# Refining a minibinder against NEDD8

The surface this binder covers is one face of the β-sheet of NEDD8, a ubiquitin-like protein, together with the loops around it. It has a hydrophobic center and a rim of polar and positively charged residues. The binder has 70 residues and is mostly helical. Nothing here is measured: every structure and every outcome is a computed prediction.

Target sequence: MLIKVKTLTGKEIEIDIEPTDKVDRIKERVEEKEGIPPQQQRLIFSGKQMNDDKTAADYKVQGGSVLHLVLALRGGDSILTPCV

Starting binder: SLYLSAELRAIILEIFEKYAGAKYPRQFRELMATSSKKEYKRIFRAIAKIDSRLRNPMNNMIDMIDSEPS

Folding the sequences together gives this model.
Amino acid sequence: MLIKVKTLTGKEIEIDIEPTDKVDRIKERVEEKEGIPPQQQRLIFSGKQMNDDKTAADYKVQGGSVLHLVLALRGGDSILTPCV
Amino acid sequence: SLYLSAELRAIILEIFEKYAGAKYPRQFRELMATSSKKEYKRIFRAIAKIDSRLRNPMNNMIDMIDSEPS
């Protein structure tokens, strides 16, 4: 099924996934298109942050769904990890 | 629902702090004081109109709010 991933800069990319695909696989598809490592990716759908170990079906992602991509500063799910 | 879930509110506050928190500290404090979807969108629309660098982040957060189920 085809889904869209929208970045905070307004860019949309389209990826082909299956309902059984884990979120970490979705992040790998995003890396193939955008060059962003999965550990720097934070995916939001339907008001929830998506966990790597869950599947697209666990979040009820369907064809034509829009996922929001937010970048973390470094190897984590939080965009607010401080640089100390 | 008229109010953000705790999970989405936390995500949005993290995004806002990263992209806008230094420039718009008063607006960040206003966001921290409420969970109203209407108030979040009002603040984001106001910033999007006056700050072209933040227009896309603000509009995306509005879309995140509108995508949260009732």

The binder's first helix lies against NEDD8's Leu8, Ile44 and Val70 and reaches Arg42. Its fourth helix runs from the target's Thr9 past Lys6 to His68. Each trial makes substitutions in the working design, the best binder so far, and is compared with it. Both chains have a Leu8, so watch which one is meant.

## Trial 1: E7H/E14L

The binder's Glu7 rests against NEDD8's Lys48 and hydrogen-bonds to the Gln49 backbone, while its Glu14 forms a salt bridge with the target's Arg42. Predicted affinity for E7H/E14L is severely compromised, and the pair is dropped. No reliable bound arrangement emerges. Removing two negative charges that face positive ones is a plausible cause.

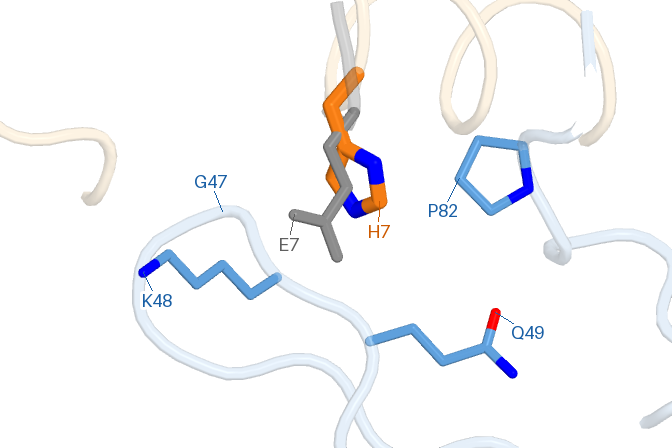
E7H near NEDD8's Gly47, Lys48 and Gln49, with the old side chain gray, the new one orange and target residues blue. Throughout, dashed lines are the polar contacts of just the one model drawn; the text counts only contacts that most of the models share.

## Trial 2: E14D/E68R

This trial shortens the binder's Glu14, the partner of NEDD8's Arg42, and reverses the charge of its Glu68, a loop residue touching the target's Gly47. Modelled binding after E14D/E68R is much weaker, so the working design stays. The variant has no dependable placement. Arginine may be unwelcome so near the target's Lys48.

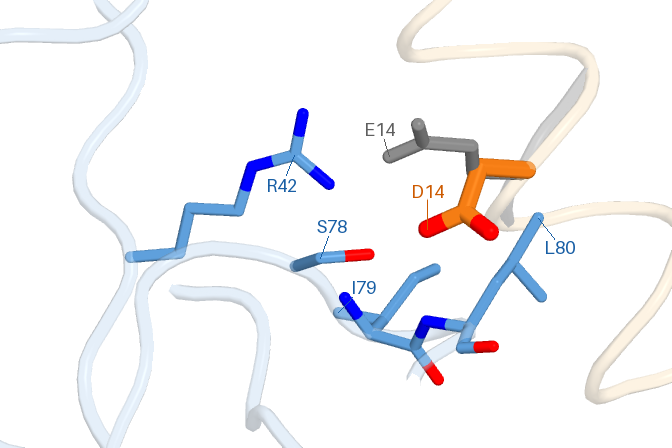
E14D near NEDD8's Arg42, with the variant overlaid on the earlier pose.

## Trial 3: E14D/Y19W

E14D returns opposite NEDD8's Arg42, now with a larger ring replacing the binder's Tyr19, which lies against the target's Leu8. The pair has little predicted effect and is not adopted. Asp14 keeps the salt bridge, and Trp19 keeps the leucine contact. Aspartate therefore looks tolerable, which points toward E68R as the problem in trial 2.

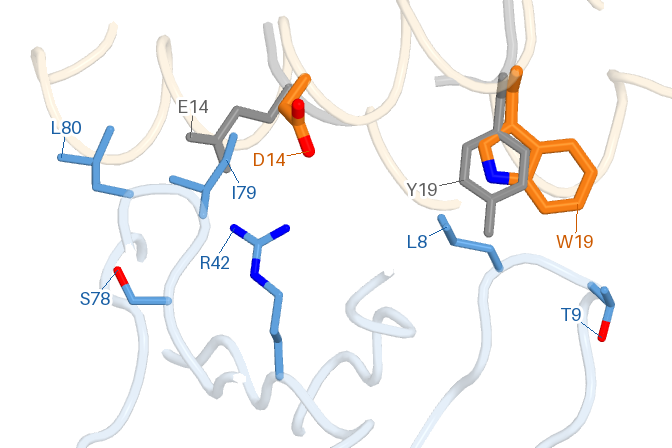
E14D and Y19W with NEDD8's Arg42, Leu8 and Thr9.

## Trial 4: L8Y/I11E

The binder's Leu8 sits on NEDD8's Gly47, and its Ile11 on the target's Ile44. Here is what L8Y/I11E does in the model: it lowers affinity sharply, and is discarded. The complex cannot be modelled with confidence. Glutamate would put a charge against a hydrophobic surface, and tyrosine may crowd the glycine loop.

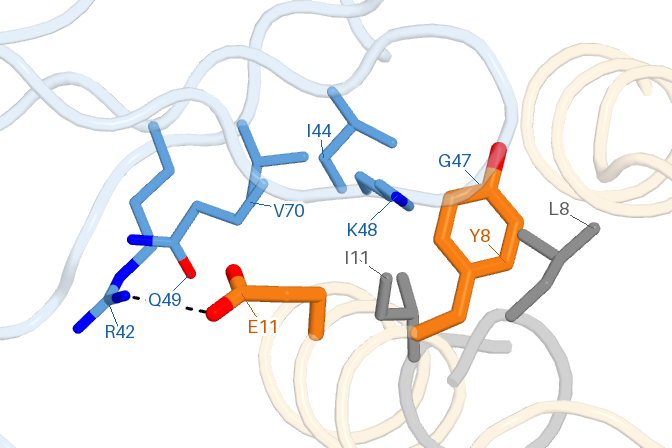
L8Y and I11E near NEDD8's Ile44, Gly47 and Val70.

## Trial 5: L8N/N56Q/E68P

The binder's Leu8 and Glu68 both touch NEDD8's Gly47. Its Asn56 contacts the target's Thr9 and Gly10 and hydrogen-bonds to the Thr9 backbone. Expected affinity for L8N/N56Q/E68P is badly compromised, and none of the three is kept. With no trustworthy pose and three contact sites changed together, the cause cannot be assigned.

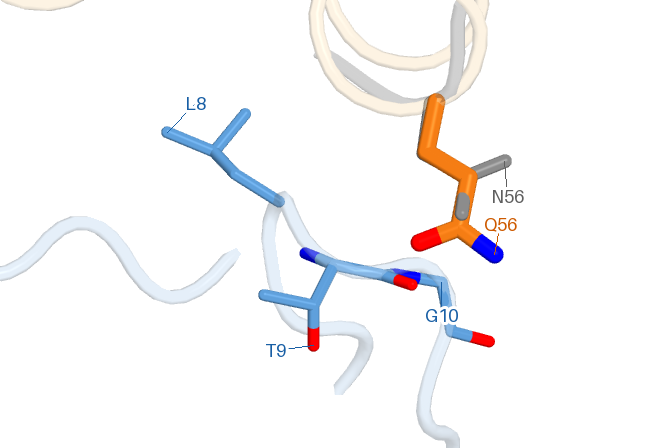
N56Q near NEDD8's Leu8, Thr9 and Gly10, overlaid on the earlier pose.

## Trial 6: F28Y/D63E/S67A

The binder's Phe28 has no consistent target contact, its Asp63 forms a salt bridge with NEDD8's Lys6, and its Ser67 grazes the target's Ser46. Predicted binding after F28Y/D63E/S67A is stronger, and all three enter the working design.

Glu63 keeps the salt bridge and adds a hydrogen bond to NEDD8's His68. Ala67 brushes Ser46 and Gly47, while Tyr28 still makes no steady contact. Glutamate's longer reach may help, as may alanine's preference for helices, but the trial does not separate them.

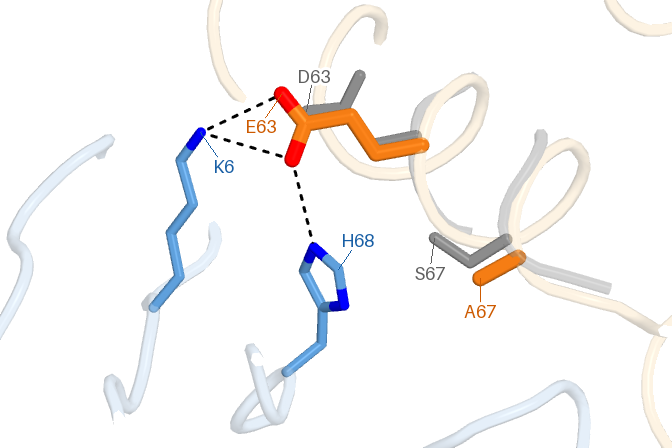
D63E and S67A with NEDD8's Lys6 and His68.

## Trial 7: E7S/L8F

The binder's Glu7, which meets NEDD8's Lys48 and Gln49, shrinks, while its Leu8, on the target's Gly47, becomes aromatic. The pair is computed to be unfavorable and is set aside. Ser7 loses both contacts, though Phe8 still covers Gly47. The binder's Met64 gains the target's Ile44, but its Ile15 loses the target's Leu8. Serine is probably too short, and the ring may shift the helix.

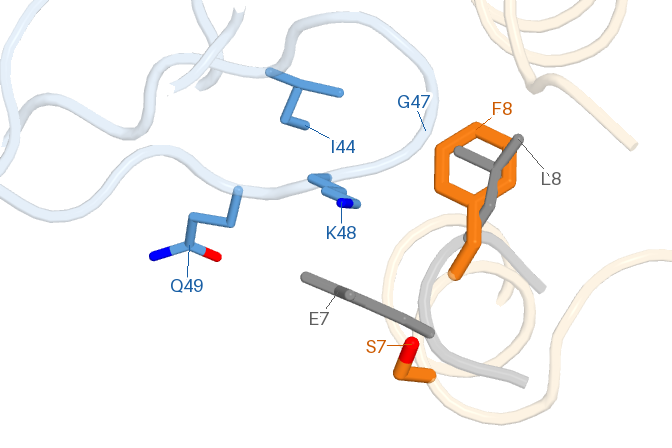
E7S and L8F beside NEDD8's Ile44, Gly47, Lys48 and Gln49.

## Trial 8: L8T/M64N

Smaller polar residues replace the binder's Leu8, on NEDD8's Gly47, and its Met64, on the target's His68. In the prediction, L8T/M64N lowers affinity greatly, so neither is retained. No convincing complex forms. Both helices probably lose hydrophobic cover at once.

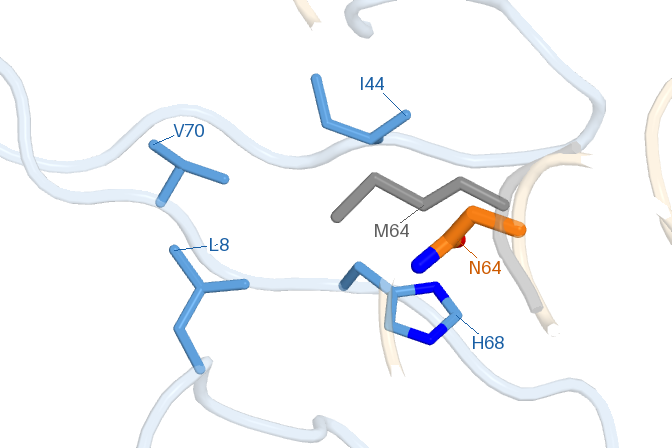
M64N near NEDD8's Leu8, Ile44, His68 and Val70, overlaid on the earlier pose.

## Trial 9: P57V/A67E

The binder's Pro57 only skims NEDD8's Leu8, and its Ala67 lightly touches the target's Ser46 and Gly47. Predicted affinity for P57V/A67E is improved, and this becomes the working design.

Val57 forms a backbone-to-backbone hydrogen bond with the target's Leu8. Proline has no amide hydrogen to donate, so replacing it plausibly makes this bond possible. Glu67 leans on NEDD8's His68 and hydrogen-bonds to it, while the binder's Glu63 gives up its own bond there. The binder's Asn56 also loses contact with the target's Gly10. Either substitution could supply the gain.

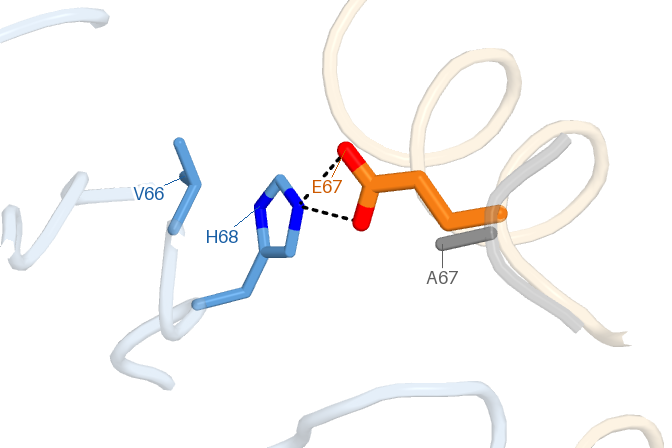
A67E with NEDD8's Val66 and His68.

## Trial 10: I15T/I50K

The binder's Ile15 touches NEDD8's Leu8 and Val70, whereas its Ile50, in the third helix, has no lasting target contact. Computed binding after I15T/I50K is weaker, and the working design stands. Thr15 keeps the leucine but loses Val70, and Lys50 stays off the target, although the binder's Met64 picks up NEDD8's Ile44. Reduced hydrophobic contact is a likely cost, but lysine could also disturb the binder's fold.

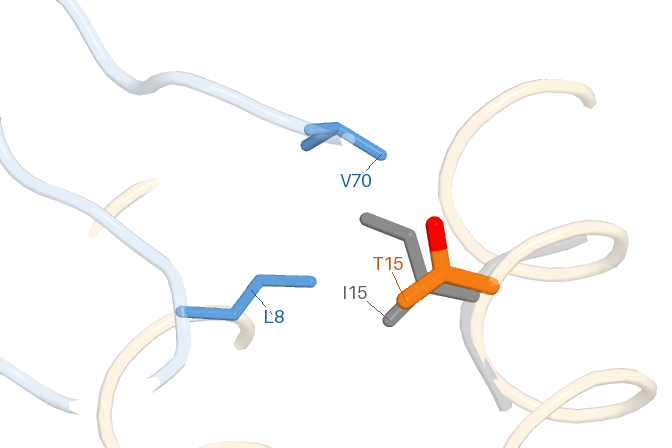
I15T with NEDD8's Leu8 and Val70.

## Trial 11: K18R/N56G

The binder's Lys18 lies along NEDD8's Leu73, and its Asn56 both touches and hydrogen-bonds to the target's Thr9. The modelled effect of K18R/N56G is unfavorable, so it is left behind. Arg18 keeps Leu73 and adds a hydrogen bond to the target's Leu71 backbone. Gly56 loses Thr9 and merely grazes the target's Leu8. That loss, perhaps with glycine's flexibility, seems to outweigh the new bond.

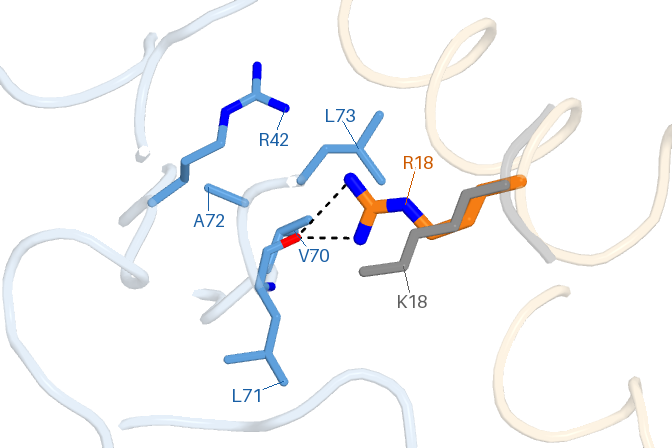
K18R with NEDD8's Leu71, Ala72 and Leu73.

## Trial 12: N60V/E67A

In the working design, the binder's Asn60 rests on NEDD8's Leu8, and its Glu67 contacts and hydrogen-bonds to the target's His68. N60V/E67A is predicted to raise affinity, and both substitutions are carried forward.

Val60 keeps the leucine contact, while Ala67 gives up His68 and just brushes NEDD8's Ser46. The binder's Glu63 now also packs against the target's Lys6, and its Met64 reaches Ile44. Valine probably suits a hydrophobic neighbor better than an amide does. The Glu67 hydrogen bond appears dispensable, which suggests that Val57 mattered in trial 9.

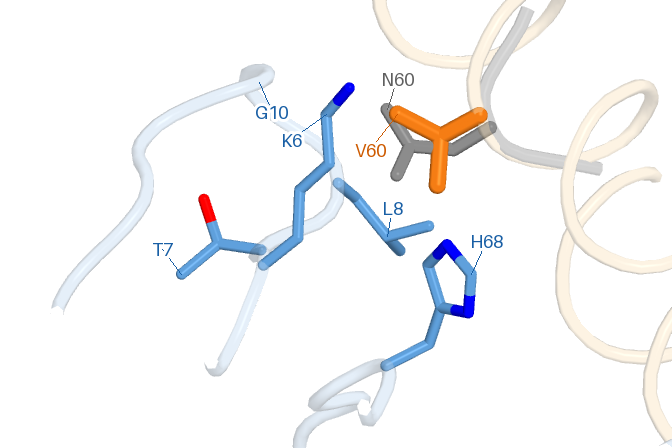
N60V with NEDD8's Lys6, Thr7, Leu8 and His68.

## Trial 13: N56D/V57F

The binder's Asn56 and Val57 hydrogen-bond to the backbone of NEDD8's Thr9 and Leu8, respectively, and also pack against those residues. Modelled affinity for N56D/V57F is heavily compromised, and the pair is rejected. The binder's placement becomes uncertain. Aspartate lacks asparagine's side-chain hydrogen-bond donor, and phenylalanine may be too large beside this loop.

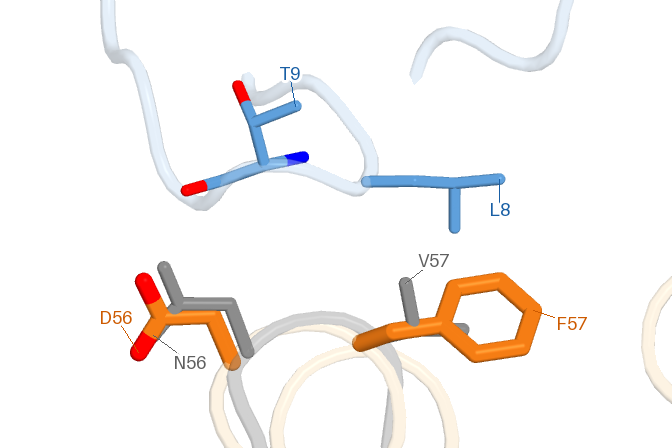
N56D and V57F at NEDD8's Leu8 and Thr9, overlaid on the earlier pose.

## Trial 14: L8E/I11L

The binder's Leu8, on NEDD8's Gly47, takes a charge, and its Ile11, on the target's Ile44, becomes its isomer. Expected binding after L8E/I11L is far weaker, so the working design is unchanged. Both new residues keep the old partners, so the contacts alone do not explain this. Partly burying glutamate may be costly, or leucine's shape may fit less well.

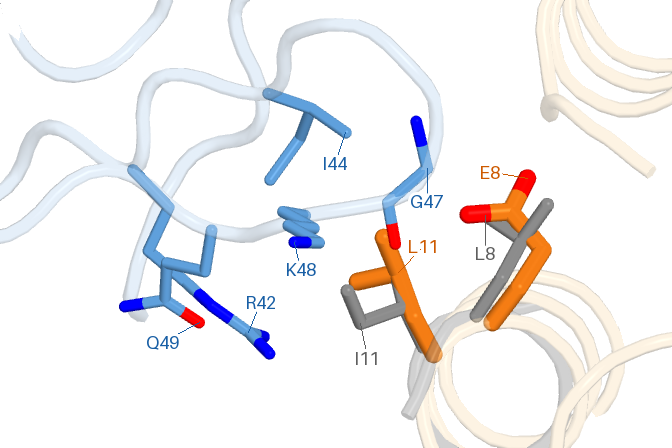
L8E and I11L near NEDD8's Ile44, Gly47 and Lys48.

## Trial 15: N56Y/M64H

Rings replace the binder's Asn56, bonded to the backbone of NEDD8's Thr9, and its Met64, which spans the target's Ile44 and His68. The pair is predicted to be highly unfavorable and is not kept. No credible pose results. Tyrosine may overfill the loop site, while histidine is more polar and less adaptable than methionine.

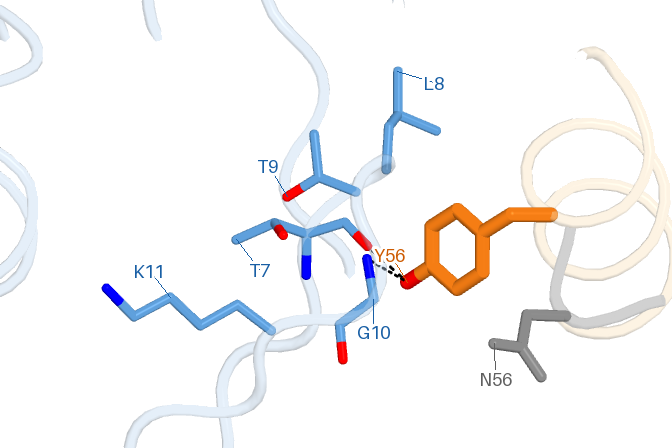
N56Y near NEDD8's loop from Thr7 to Lys11.

## Trial 16: V57T/E68N

The binder's Val57, against NEDD8's Leu8, gains a hydroxyl, and its Glu68, on the target's Gly47, loses its charge. In the model, V57T/E68N lowers affinity, and both are dropped. Thr57 keeps the backbone bond and adds a second hydrogen bond to that leucine's backbone, but no longer packs against it. Asn68 touches NEDD8's Ser46 and Gly47. Lost hydrophobic contact or lost charge may outweigh these additions.

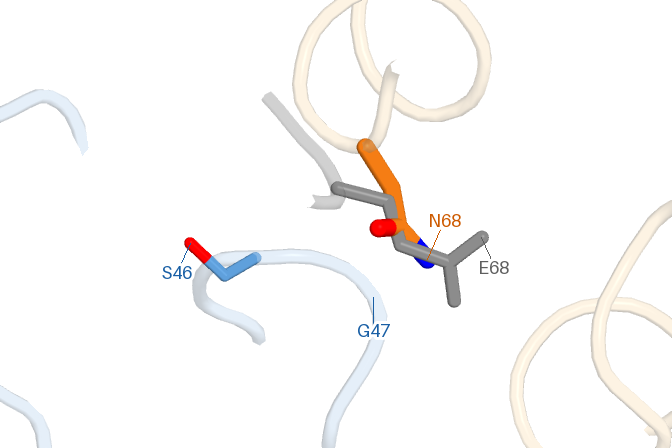
E68N with NEDD8's Ser46 and Gly47.

## Trial 17: L8Y/I11Q

Tyrosine again replaces the binder's Leu8 over NEDD8's Gly47, now with glutamine for its Ile11 over the target's Ile44. Computed affinity for L8Y/I11Q is severely compromised, and the variant is discarded. As in trial 4, no reliable pose appears. Charge alone therefore seems not to explain that earlier result: polarity at position 11, the shared tyrosine, or both could be responsible.

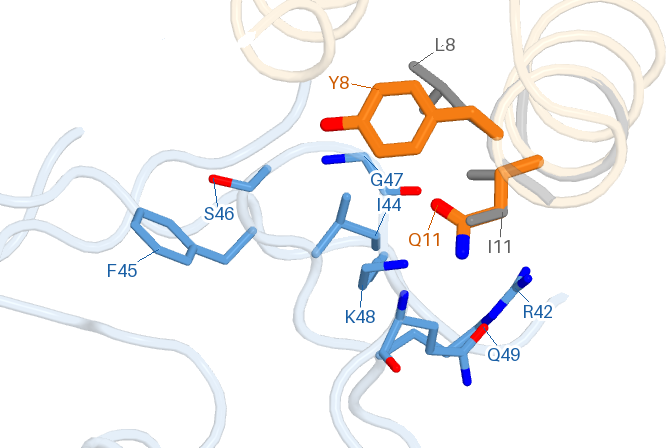
L8Y and I11Q near NEDD8's Ile44 and Gly47, overlaid on the earlier pose.

## Trial 18: Y19R/E68F

The binder's Tyr19 covers NEDD8's Leu8, and its Glu68 meets the target's Gly47. Predicted binding after Y19R/E68F is much weaker, so neither is adopted. Arg19 hardly reaches the leucine, while Phe68 lies on NEDD8's Ser46 and Gly47. Since tryptophan was tolerated at position 19, losing the ring is a likely cost. The missing acid at position 68 may add to it.

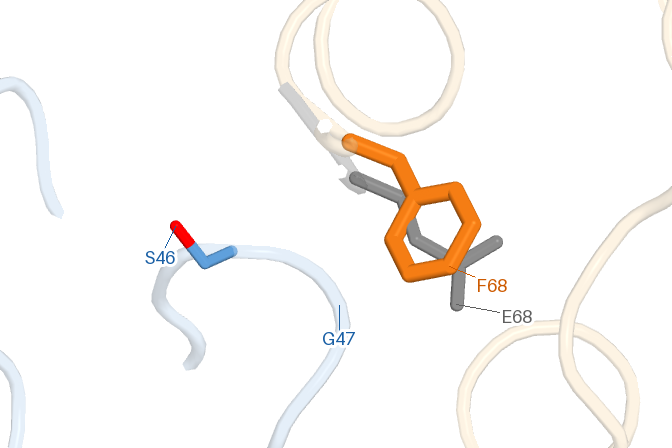
E68F with NEDD8's Ser46 and Gly47.

## Trial 19: E14L/N56Q

The binder's Glu14 pairs with NEDD8's Arg42, and its Asn56 hydrogen-bonds to the target's Thr9 backbone. The computed effect of E14L/N56Q is unfavorable, and the working design stays. Leu14 only grazes Arg42, and Gln56 touches Thr9 and Gly10 without the hydrogen bond. The binder's Glu63 also packs less against the target's Lys6. Losing two polar anchors probably explains the decline.

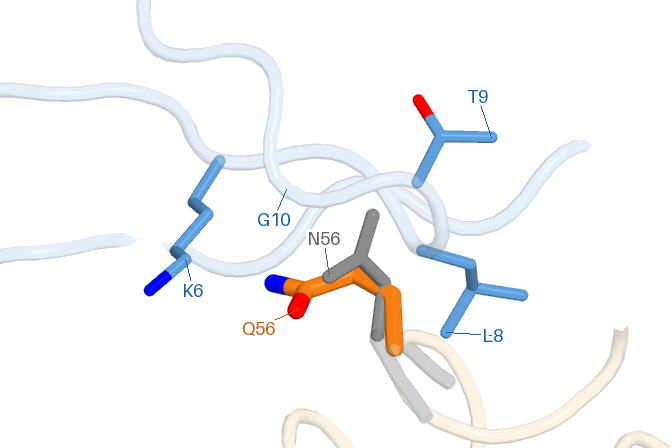
N56Q with NEDD8's Lys6, Leu8, Thr9 and Gly10.

## The resulting design

The best design overall comes from trial 12 and carries F28Y/P57V/N60V/D63E/S67A. Its interface is modelled with confidence, and it is predicted to bind far better than the starting binder.

Final binder: SLYLSAELRAIILEIFEKYAGAKYPRQYRELMATSSKKEYKRIFRAIAKIDSRLRNVMNVMIEMIDAEPS

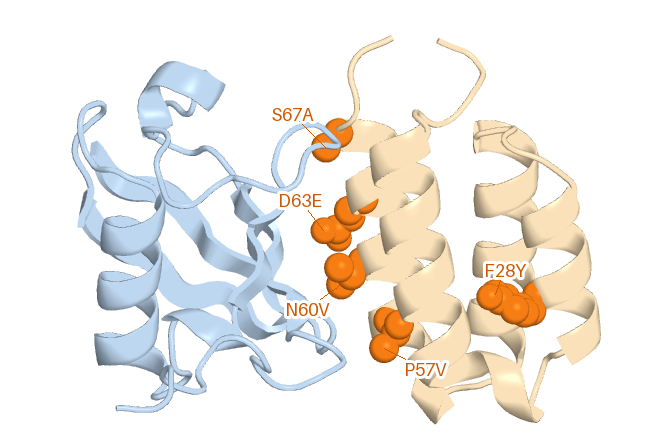
The final complex, with NEDD8 pale blue, the binder pale orange and side chains that differ from the start as orange spheres.

## What NEDD8 wants from a binder

Every trial changes several residues, so preferences at single positions remain inferences. The predictions favor hydrophobic cover for the target's Leu8, Ile44 and Val70, supplied by the binder's Ile11, Ile15, Val57, Val60 and Met64 and an aromatic ring at position 19. They also favor keeping the binder's Leu8 over the target's Gly47, since every variant replacing it fares worse.

Around that center, the predictions favor acids on the binder: Glu7 by NEDD8's Lys48, glutamate or aspartate at position 14 for Arg42, Glu63 for Lys6, and Glu68 by Gly47. The target's Leu8–Thr9 loop is best served by hydrogen bonds from the binder's Asn56 side chain and Val57 backbone. Alanine suffices at binder position 67.

The models argue against polar or charged replacements in the hydrophobic center, bulky rings at binder positions 8, 56 and 57, and removal of the rim's negative charges. An added hydrogen bond does not by itself mean stronger predicted binding, particularly when packing is lost along the way.